A helical protein surface that mixes exposed hydrophobic side chains with acidic and amide groups sets a binder two tasks: cover the greasy parts, and find partners for the polar groups that lose their water in the process. The target here, a toxin from Hyphomicrobiales, presents such a surface to an antibody Fv.

Target sequence: MRFDGYQLTPLAEADLEEIWVYTLNEWSLEQANSYINNVIDAFEGLRDGSKRDRPTDIRSGYLKYAVGSHVIYFWEDANSLIVVRILHGRMDVGRYL

Starting Fv: VH: QVQLQESGPGLVKPSETLSLTCTVSGFISKNLFVHWVRQAPGKGLEWLGVIFYDGIKHYNTPFTSRLTISVDTSKNQFSLKLSSVTAADTAVYYCARLTPFRNSHWGQGTLVTVSS VL: EIVLTQSPDFQSVTPKEKVTITCRASQSVSIFLHWYQQKPDQSPKLLIKHISTLVSGIPSRFSGSGSGTDFTLTINSLEAEDAATYYCQQNFVLPVTFGQGTKLEIK

Predicted complex (target, then binder):
Amino acid sequence: MRFDGYQLTPLAEADLEEIWVYTLNEWSLEQANSYINNVIDAFEGLRDGSKRDRPTDIRSGYLKYAVGSHVIYFWEDANSLIVVRILHGRMDVGRYL
Amino acid sequence: QVQLQESGPGLVKPSETLSLTCTVSGFISKNLFVHWVRQAPGKGLEWLGVIFYDGIKHYNTPFTSRLTISVDTSKNQFSLKLSSVTAADTAVYYCARLTPFRNSHWGQGTLVTVSS
Amino acid sequence: EIVLTQSPDFQSVTPKEKVTITCRASQSVSIFLHWYQQKPDQSPKLLIKHISTLVSGIPSRFSGSGSGTDFTLTINSLEAEDAATYYCQQNFVLPVTFGQGTKLEIK
Repeated sequence: MRFDGYQLTPLAEADLEEIWVYTLNEWSLEQANSYINNVIDAFEGLRDGSKRDRPTDIRSGYLKYAVGSHVIYFWEDANSLIVVRILHGRMDVGRYL
Repeated sequence: QVQLQESGPGLVKPSETLSLTCTVSGFISKNLFVHWVRQAPGKGLEWLGVIFYDGIKHYNTPFTSRLTISVDTSKNQFSLKLSSVTAADTAVYYCARLTPFRNSHWGQGTLVTVSS
Repeated sequence: EIVLTQSPDFQSVTPKEKVTITCRASQSVSIFLHWYQQKPDQSPKLLIKHISTLVSGIPSRFSGSGSGTDFTLTINSLEAEDAATYYCQQNFVLPVTFGQGTKLEIK
């Protein structure tokens, strides 16, 4: 177990809600729920260490992990994983971090 | 901050249509959605459905034949209509913003009594 | 649909005692399990979001724990004003569902 738990910042919560609303509107409720479940599973996999992250080139201490069409950006504490943003993979991360 | 307030008649006759409005004020965005929840006297909370600002909606299964939820974006108002009411539909009706990712916001609730 | 089952339905408690309320989900709700307090003639009030995050302004005697399908609300030293009905709620998937409620009374 790599971290004791994880938390989402207010911005990450807003990102996740926007993804859910977008996916629901563009496809279906089932696809929106399935996609969000995959993102949440990625949070847990990062927390327990079963999923491998990558460093970012934007800022020291930031990590990233791709899930579907999005990238999870997070910062780690010795005991906690802090999800900072969840951005579409084609976004300019420098503008949003 | 978002504020929600329910309004409508407090008394509805059996077999008629219950009609409520939820007026939303404060910060408004196209990602806004409103849930409807009711609570019969002395009973628990029962989710009725949700509607999004673009008009997409989902109903709880028991209500699909009687419930209509709608939005008027020009007035920032969300509406609920429940047809063919009986005494079992007597409840406090709430509109609320129940997101999977943020704090919830609830209206004050409005009691609707179904009685002759 | 995810069914939430609370235990107990009712509890009469002496002030200063520790109270534990449980909530079991019929399938995983991930971290999207929340706790509400409701007093007579009032709207539900959010106490704890995402299993264990205390909402600003809520007394620290309230805490939440659990994971996946099994969750607990704890009141470490009950105060008279804590007499209320408590609900767990999930909003991980639609439909949104609530537990049946746990009513706390003060002896």

Every structure and outcome below is computed by a predictive model rather than measured. Antibody residues carry H: for the heavy chain or L: for the light chain, target residues have no prefix, and numbering is sequential along each chain. Each mutant is made from and compared with the reference, the best design so far.

Problem: L:S30, in CDR-L1 of the starting Fv, just grazes I40. What does L:S30A do?

Solution: The calculation is indifferent, and the reference stays. Alanine brushes N37, and elsewhere H:P100 comes to rest on W20. The serine hydroxyl appears to contribute little.

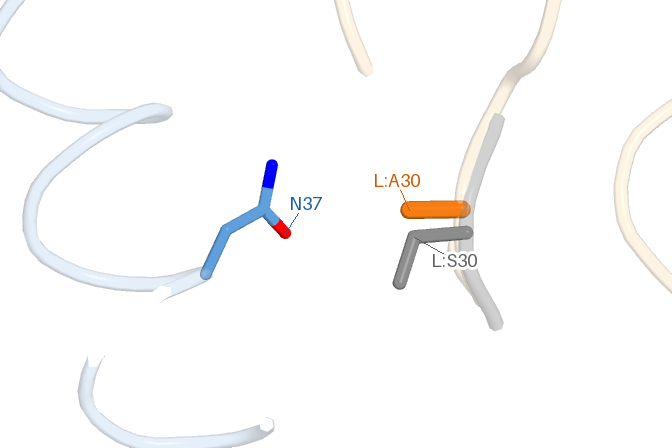
L:S30A near target N37, with the old binder laid onto the new pose; in close-ups the old side chain is gray, the new one orange and target residues blue. The close-ups each come from a single predicted structure, whose polar contacts are dashed; a bond that most other predictions lack is treated as absent in the text.

Problem: L:F92, in CDR-L3, lies against N37. How does L:F92M, which trades the ring for a flexible chain, compare?

Solution: It is neither favored nor disfavored, and is not kept. Methionine only skims N33 and N37, which suggests that the ring's closer contact is worth little.

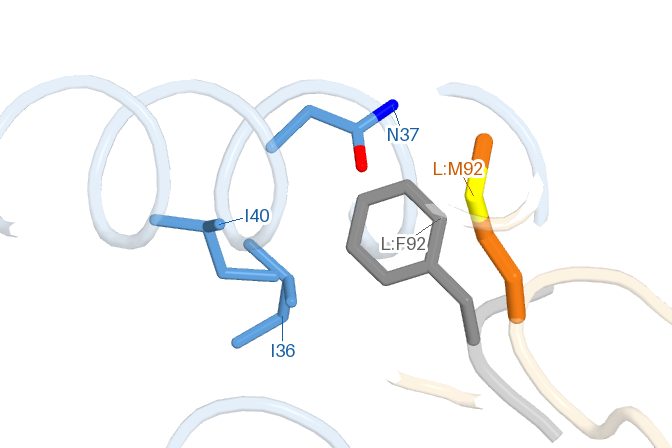
L:F92M with target I36, N37 and I40.

Problem: H:R102, in CDR-H3, contacts A14 and forms a salt bridge with E17. What follows from H:R102G?

Solution: The calculation disfavors this mutant, so arginine stays. No reliable binding geometry emerges from which to read new contacts. Glycine cannot pair with the carboxylate and may also loosen the loop; either could explain the result.

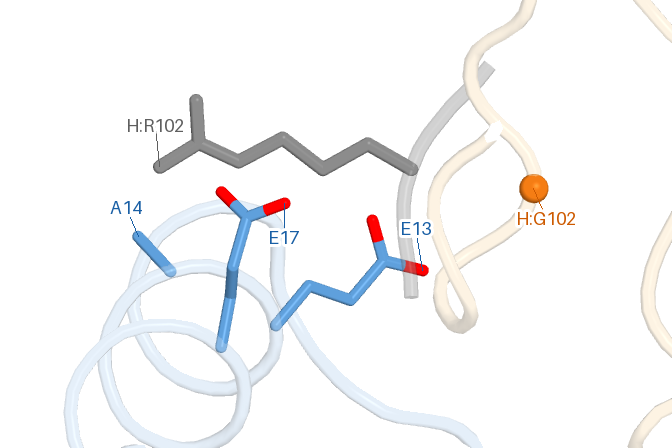
H:R102G laid onto the earlier design's pose, with target E13, A14 and E17.

Problem: L:F32, in CDR-L1, rests on I40. How does the smaller, aliphatic side chain of L:F32L fare?

Solution: It is favored by the calculation and becomes the reference. Leucine has no consistent contact with the target, while H:P100 settles against W20. That proline contact also appears with L:S30A, without benefit, so the contacts alone do not explain the gain. Less bulk here may let the neighboring loops sit better.

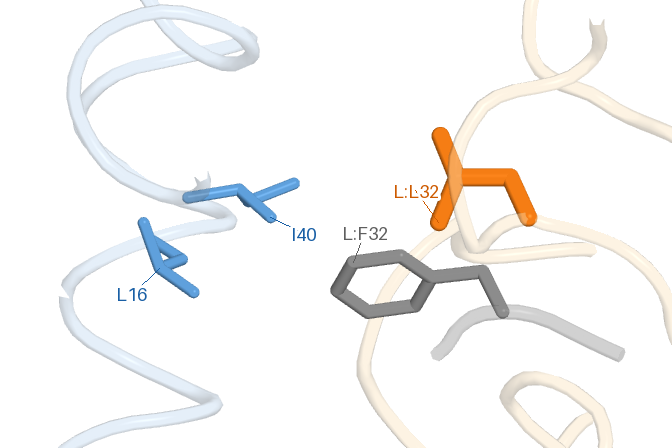
L:F32L with target L16 and I40.

Problem: In this reference, H:R102 lies along E13 and A14 and pairs with E17. What is the effect of H:R102N?

Solution: The mutant is strongly disfavored and is set aside. The model cannot place it on the target with confidence. Asparagine is polar, but probably lacks both the reach and the charge to stand in for arginine beside these glutamates.

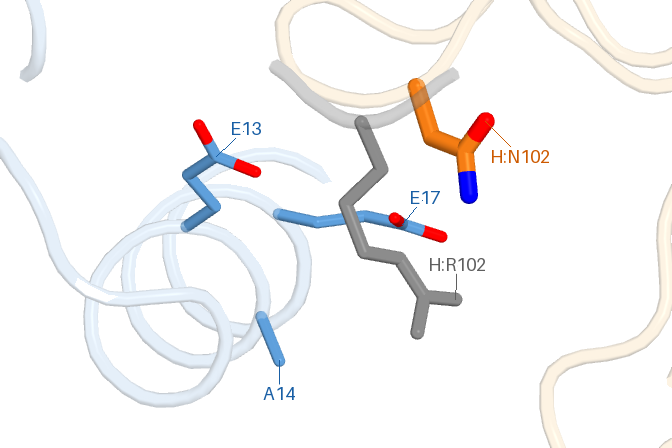
H:R102N laid onto the earlier design's pose, with target E13, A14 and E17.

Problem: H:R97, also in CDR-H3, makes its own salt bridge with E17. What happens with H:R97K?

Solution: The calculation finds the two about equal, and arginine is retained. Lysine forms the same bridge, so positive charge seems to matter more here than the particular group that carries it.

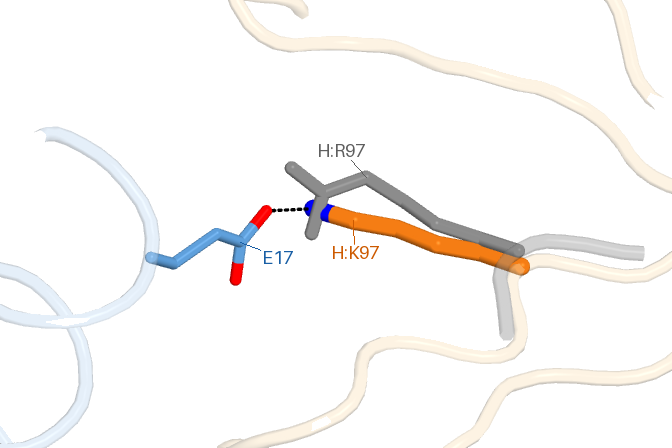
H:R97K with target E17.

Problem: H:D54, in CDR-H2, has only a glancing contact with N25. What does H:D54S bring?

Solution: The calculation favors it, and it joins L:F32L in the reference. Serine hydrogen-bonds to N25. A small neutral hydroxyl, able to donate or accept, plausibly suits this amide better than a carboxylate, which is costly to strip of water.

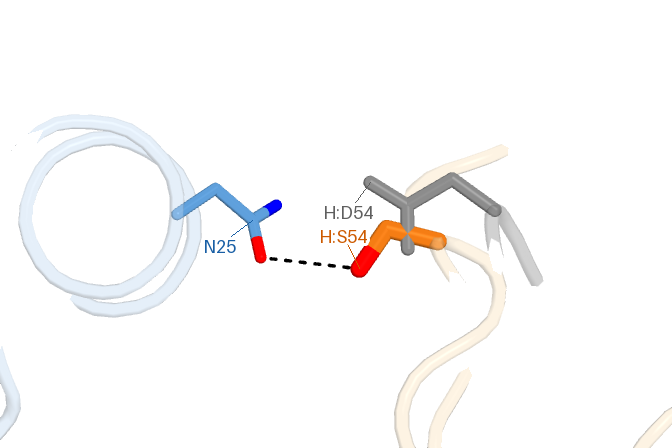
H:D54S with target N25.

Problem: H:R102 now contacts E13, A14 and E17, still with a salt bridge to E17. How does the large aromatic side chain of H:R102Y compare?

Solution: It is heavily disfavored, leaving the reference as it is. The predicted placement is again unreliable. With glycine, asparagine and tyrosine all falling short, the likely requirement is a long, positively charged side chain, for which neither bulk nor polarity substitutes.

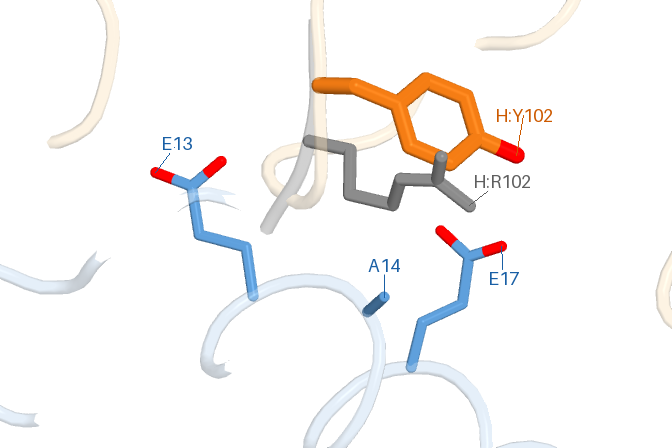
H:R102Y laid onto the earlier design's pose, with target E13, A14 and E17.

Problem: H:F33, in CDR-H1, sits against E17, W20 and V21. What results from H:F33R?

Solution: The calculation strongly disfavors it, and phenylalanine stays. The mutant has no dependable predicted pose. Although E17 is close, this position also covers W20 and V21, and a charged group is probably a poor replacement for a ring on that nonpolar surface.

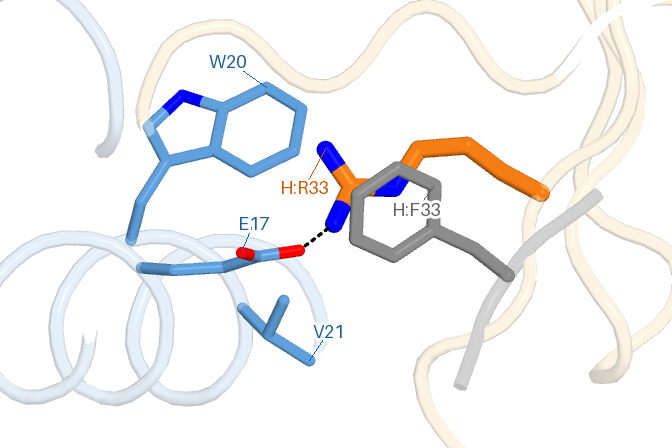
H:F33R with target E17, W20 and V21.

Problem: H:N31, in CDR-H1, leans on E18. What does H:N31T change?

Solution: The calculation has no real preference, so the substitution is not carried forward. Threonine contacts V21 instead, and a hydrogen bond from the L:F92 backbone to N33 disappears. Either small polar residue seems acceptable here.

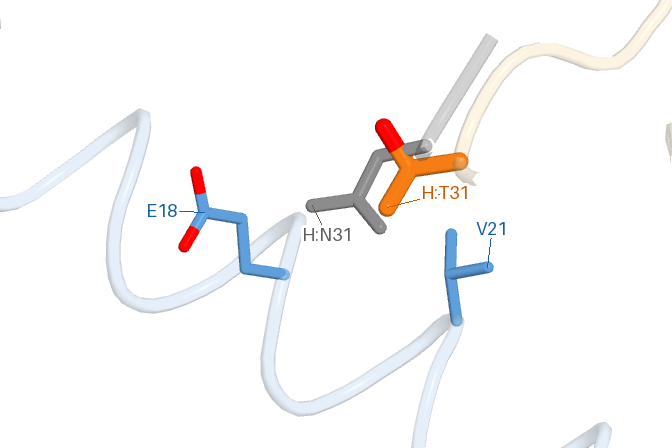
H:N31T with target E18 and V21.

Problem: L:S30 lightly brushes N37 and I40 in the current reference. How does L:S30F fare?

Solution: This mutant is disfavored and dropped. For all its size, the ring only grazes N37 and D41. Since alanine is tolerated, the likely trouble is a bulky hydrophobic group left among polar neighbors with little to bury it.

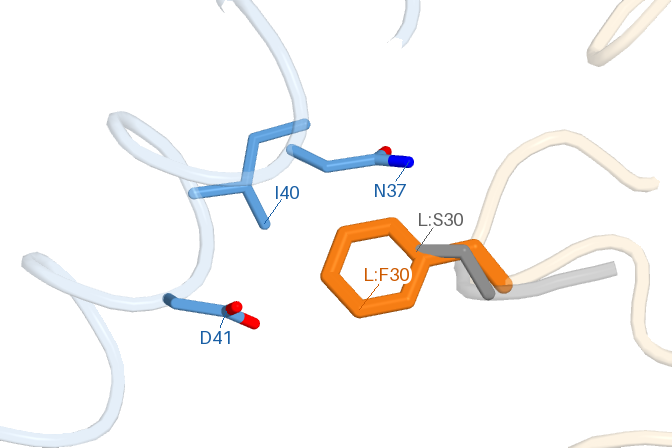
L:S30F with target N37, I40 and D41.

Problem: H:T99, in CDR-H3, hydrogen-bonds to E17. What comes of removing its methyl group with H:T99S?

Solution: The mutant is strongly favored by the calculation and becomes the reference. Serine keeps the hydrogen bond to E17, while the L:F92 backbone loses its bond to N33. These contacts do not account for so large a gain. One possibility is that an unbranched side chain fits more easily among the residues crowded around E17.

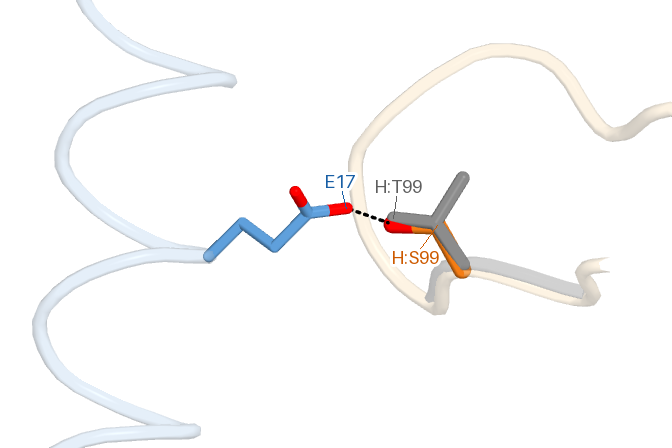
H:T99S with target E17.

Problem: L:F92 still lies against N37. What is the effect of the small, polar replacement L:F92S?

Solution: The result is essentially level, and the reference keeps phenylalanine. Serine makes only faint contact with N33. Together with the methionine mutant, this suggests that little depends on this side chain.

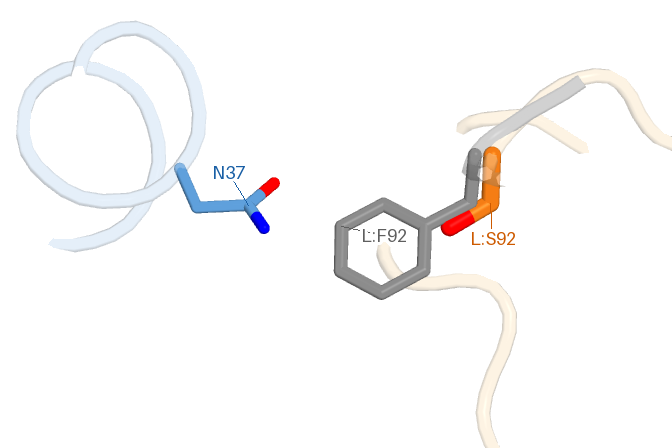
L:F92S with target N37.

Problem: H:P100, in CDR-H3, rests on W20. What does H:P100V do?

Solution: The calculation disfavors it, so proline remains. Valine still contacts W20, and its backbone and that of H:F101 hydrogen-bond to E17, while L:S30 bonds to N37. However, H:F101 leaves W20 and reaches I40, H:R102 loses its salt bridge with E17, and H:H58 parts from L29. Proline probably holds a loop shape whose contacts outweigh the new hydrogen bonds.

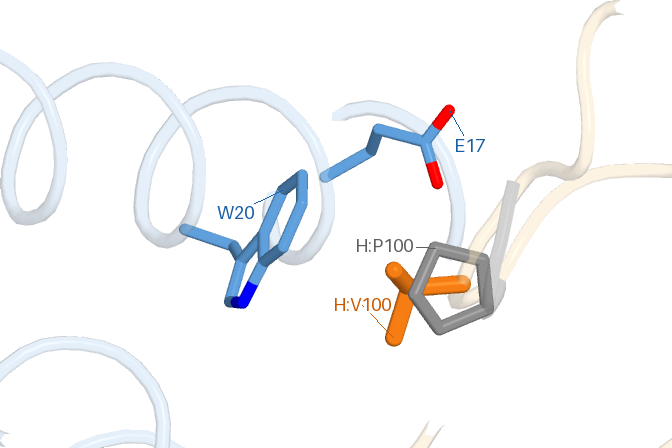
H:P100V with target E17 and W20.

Problem: H:P100F puts an aromatic ring where proline meets W20. How does it compare?

Solution: It is disfavored by a wide margin and is not kept. The new ring contacts W20 and I36, but H:F101 again loses W20. Both replacements thus disturb the same neighbor, consistent with a shaping role for proline, and the larger one may also compete for that neighbor's space.

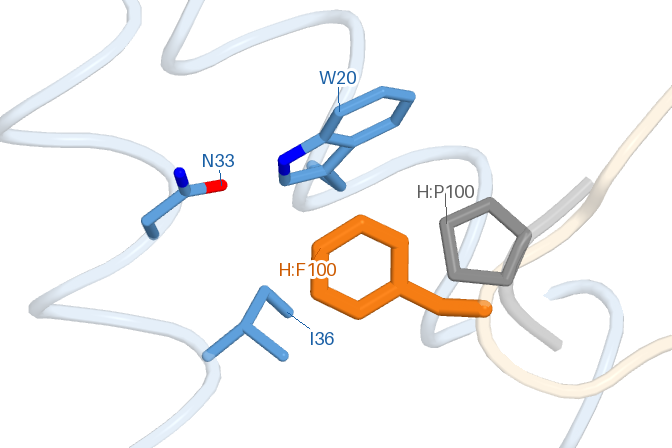
H:P100F with target W20, N33 and I36.

Problem: H:F52, in CDR-H2, covers W20 and L24. What follows from H:F52R?

Solution: The calculation strongly disfavors the mutant, and the reference stands. Arginine hydrogen-bonds to N25, while H:S54 loses its own bond there and H:I56 leaves L24. H:F33 gives up E17 and gains L24. New hydrogen bonds from L:S30 to N37 and from the L:F92 backbone to N33 do not make up the difference. The likely cost is the loss of aromatic cover over a hydrophobic patch.

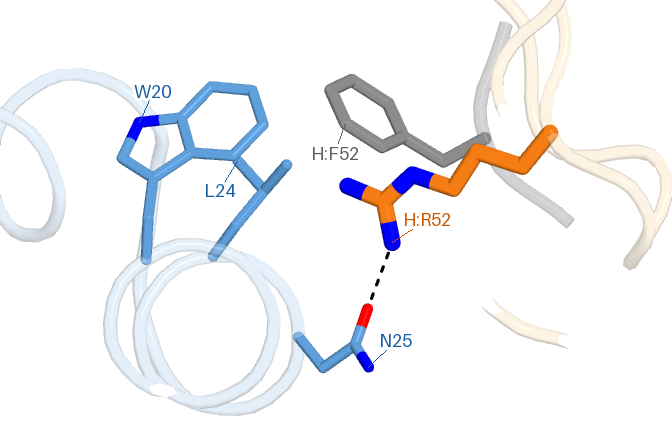
H:F52R with target W20, L24 and N25.

The best design in the series combines H:D54S/T99S with L:F32L. The calculation strongly favors it over the starting Fv and models its interface with confidence.

Final Fv: VH: QVQLQESGPGLVKPSETLSLTCTVSGFISKNLFVHWVRQAPGKGLEWLGVIFYSGIKHYNTPFTSRLTISVDTSKNQFSLKLSSVTAADTAVYYCARLSPFRNSHWGQGTLVTVSS VL: EIVLTQSPDFQSVTPKEKVTITCRASQSVSILLHWYQQKPDQSPKLLIKHISTLVSGIPSRFSGSGSGTDFTLTINSLEAEDAATYYCQQNFVLPVTFGQGTKLEIK

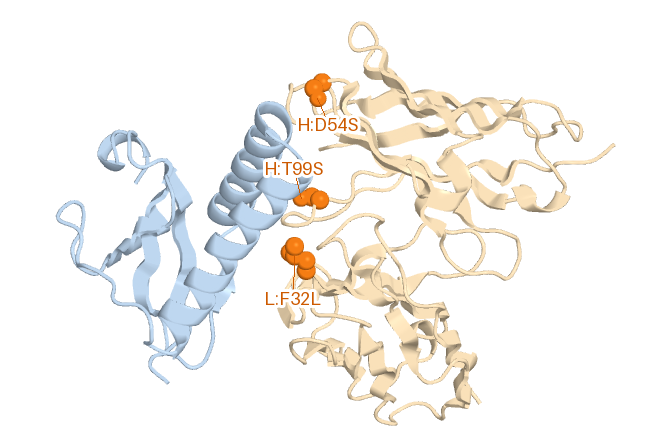
The whole final complex, with the target pale blue, the binder pale orange and the side chains that differ from the start shown as orange spheres.

The predictions favor a binder whose heavy chain is organized around E17 and W20. At E17, they favor positive charges and a small hydroxyl: arginine or lysine at H:97, arginine at H:102, and serine over threonine at H:99. Over W20 and its nonpolar neighbors, they favor phenylalanine at H:33 and H:52, and proline at H:100, which appears to keep H:F101 on the tryptophan. H:F101 also spans E13, L16, E17 and I36 in the model, though no mutant tests it directly. The salt bridge from L:K49 to E13 and the contacts of H:H58 and L:L94 with L29 are likewise untested.

Around this core, the predictions prefer serine to aspartate at H:54, facing N25, and leucine to phenylalanine at L:32, while H:31 and L:92 tolerate the substitutions tried. They argue against uncharged residues at H:102, arginine in place of the rings at H:33 or H:52, a bulky ring at L:30, and replacing the proline at H:100, even when doing so adds hydrogen bonds.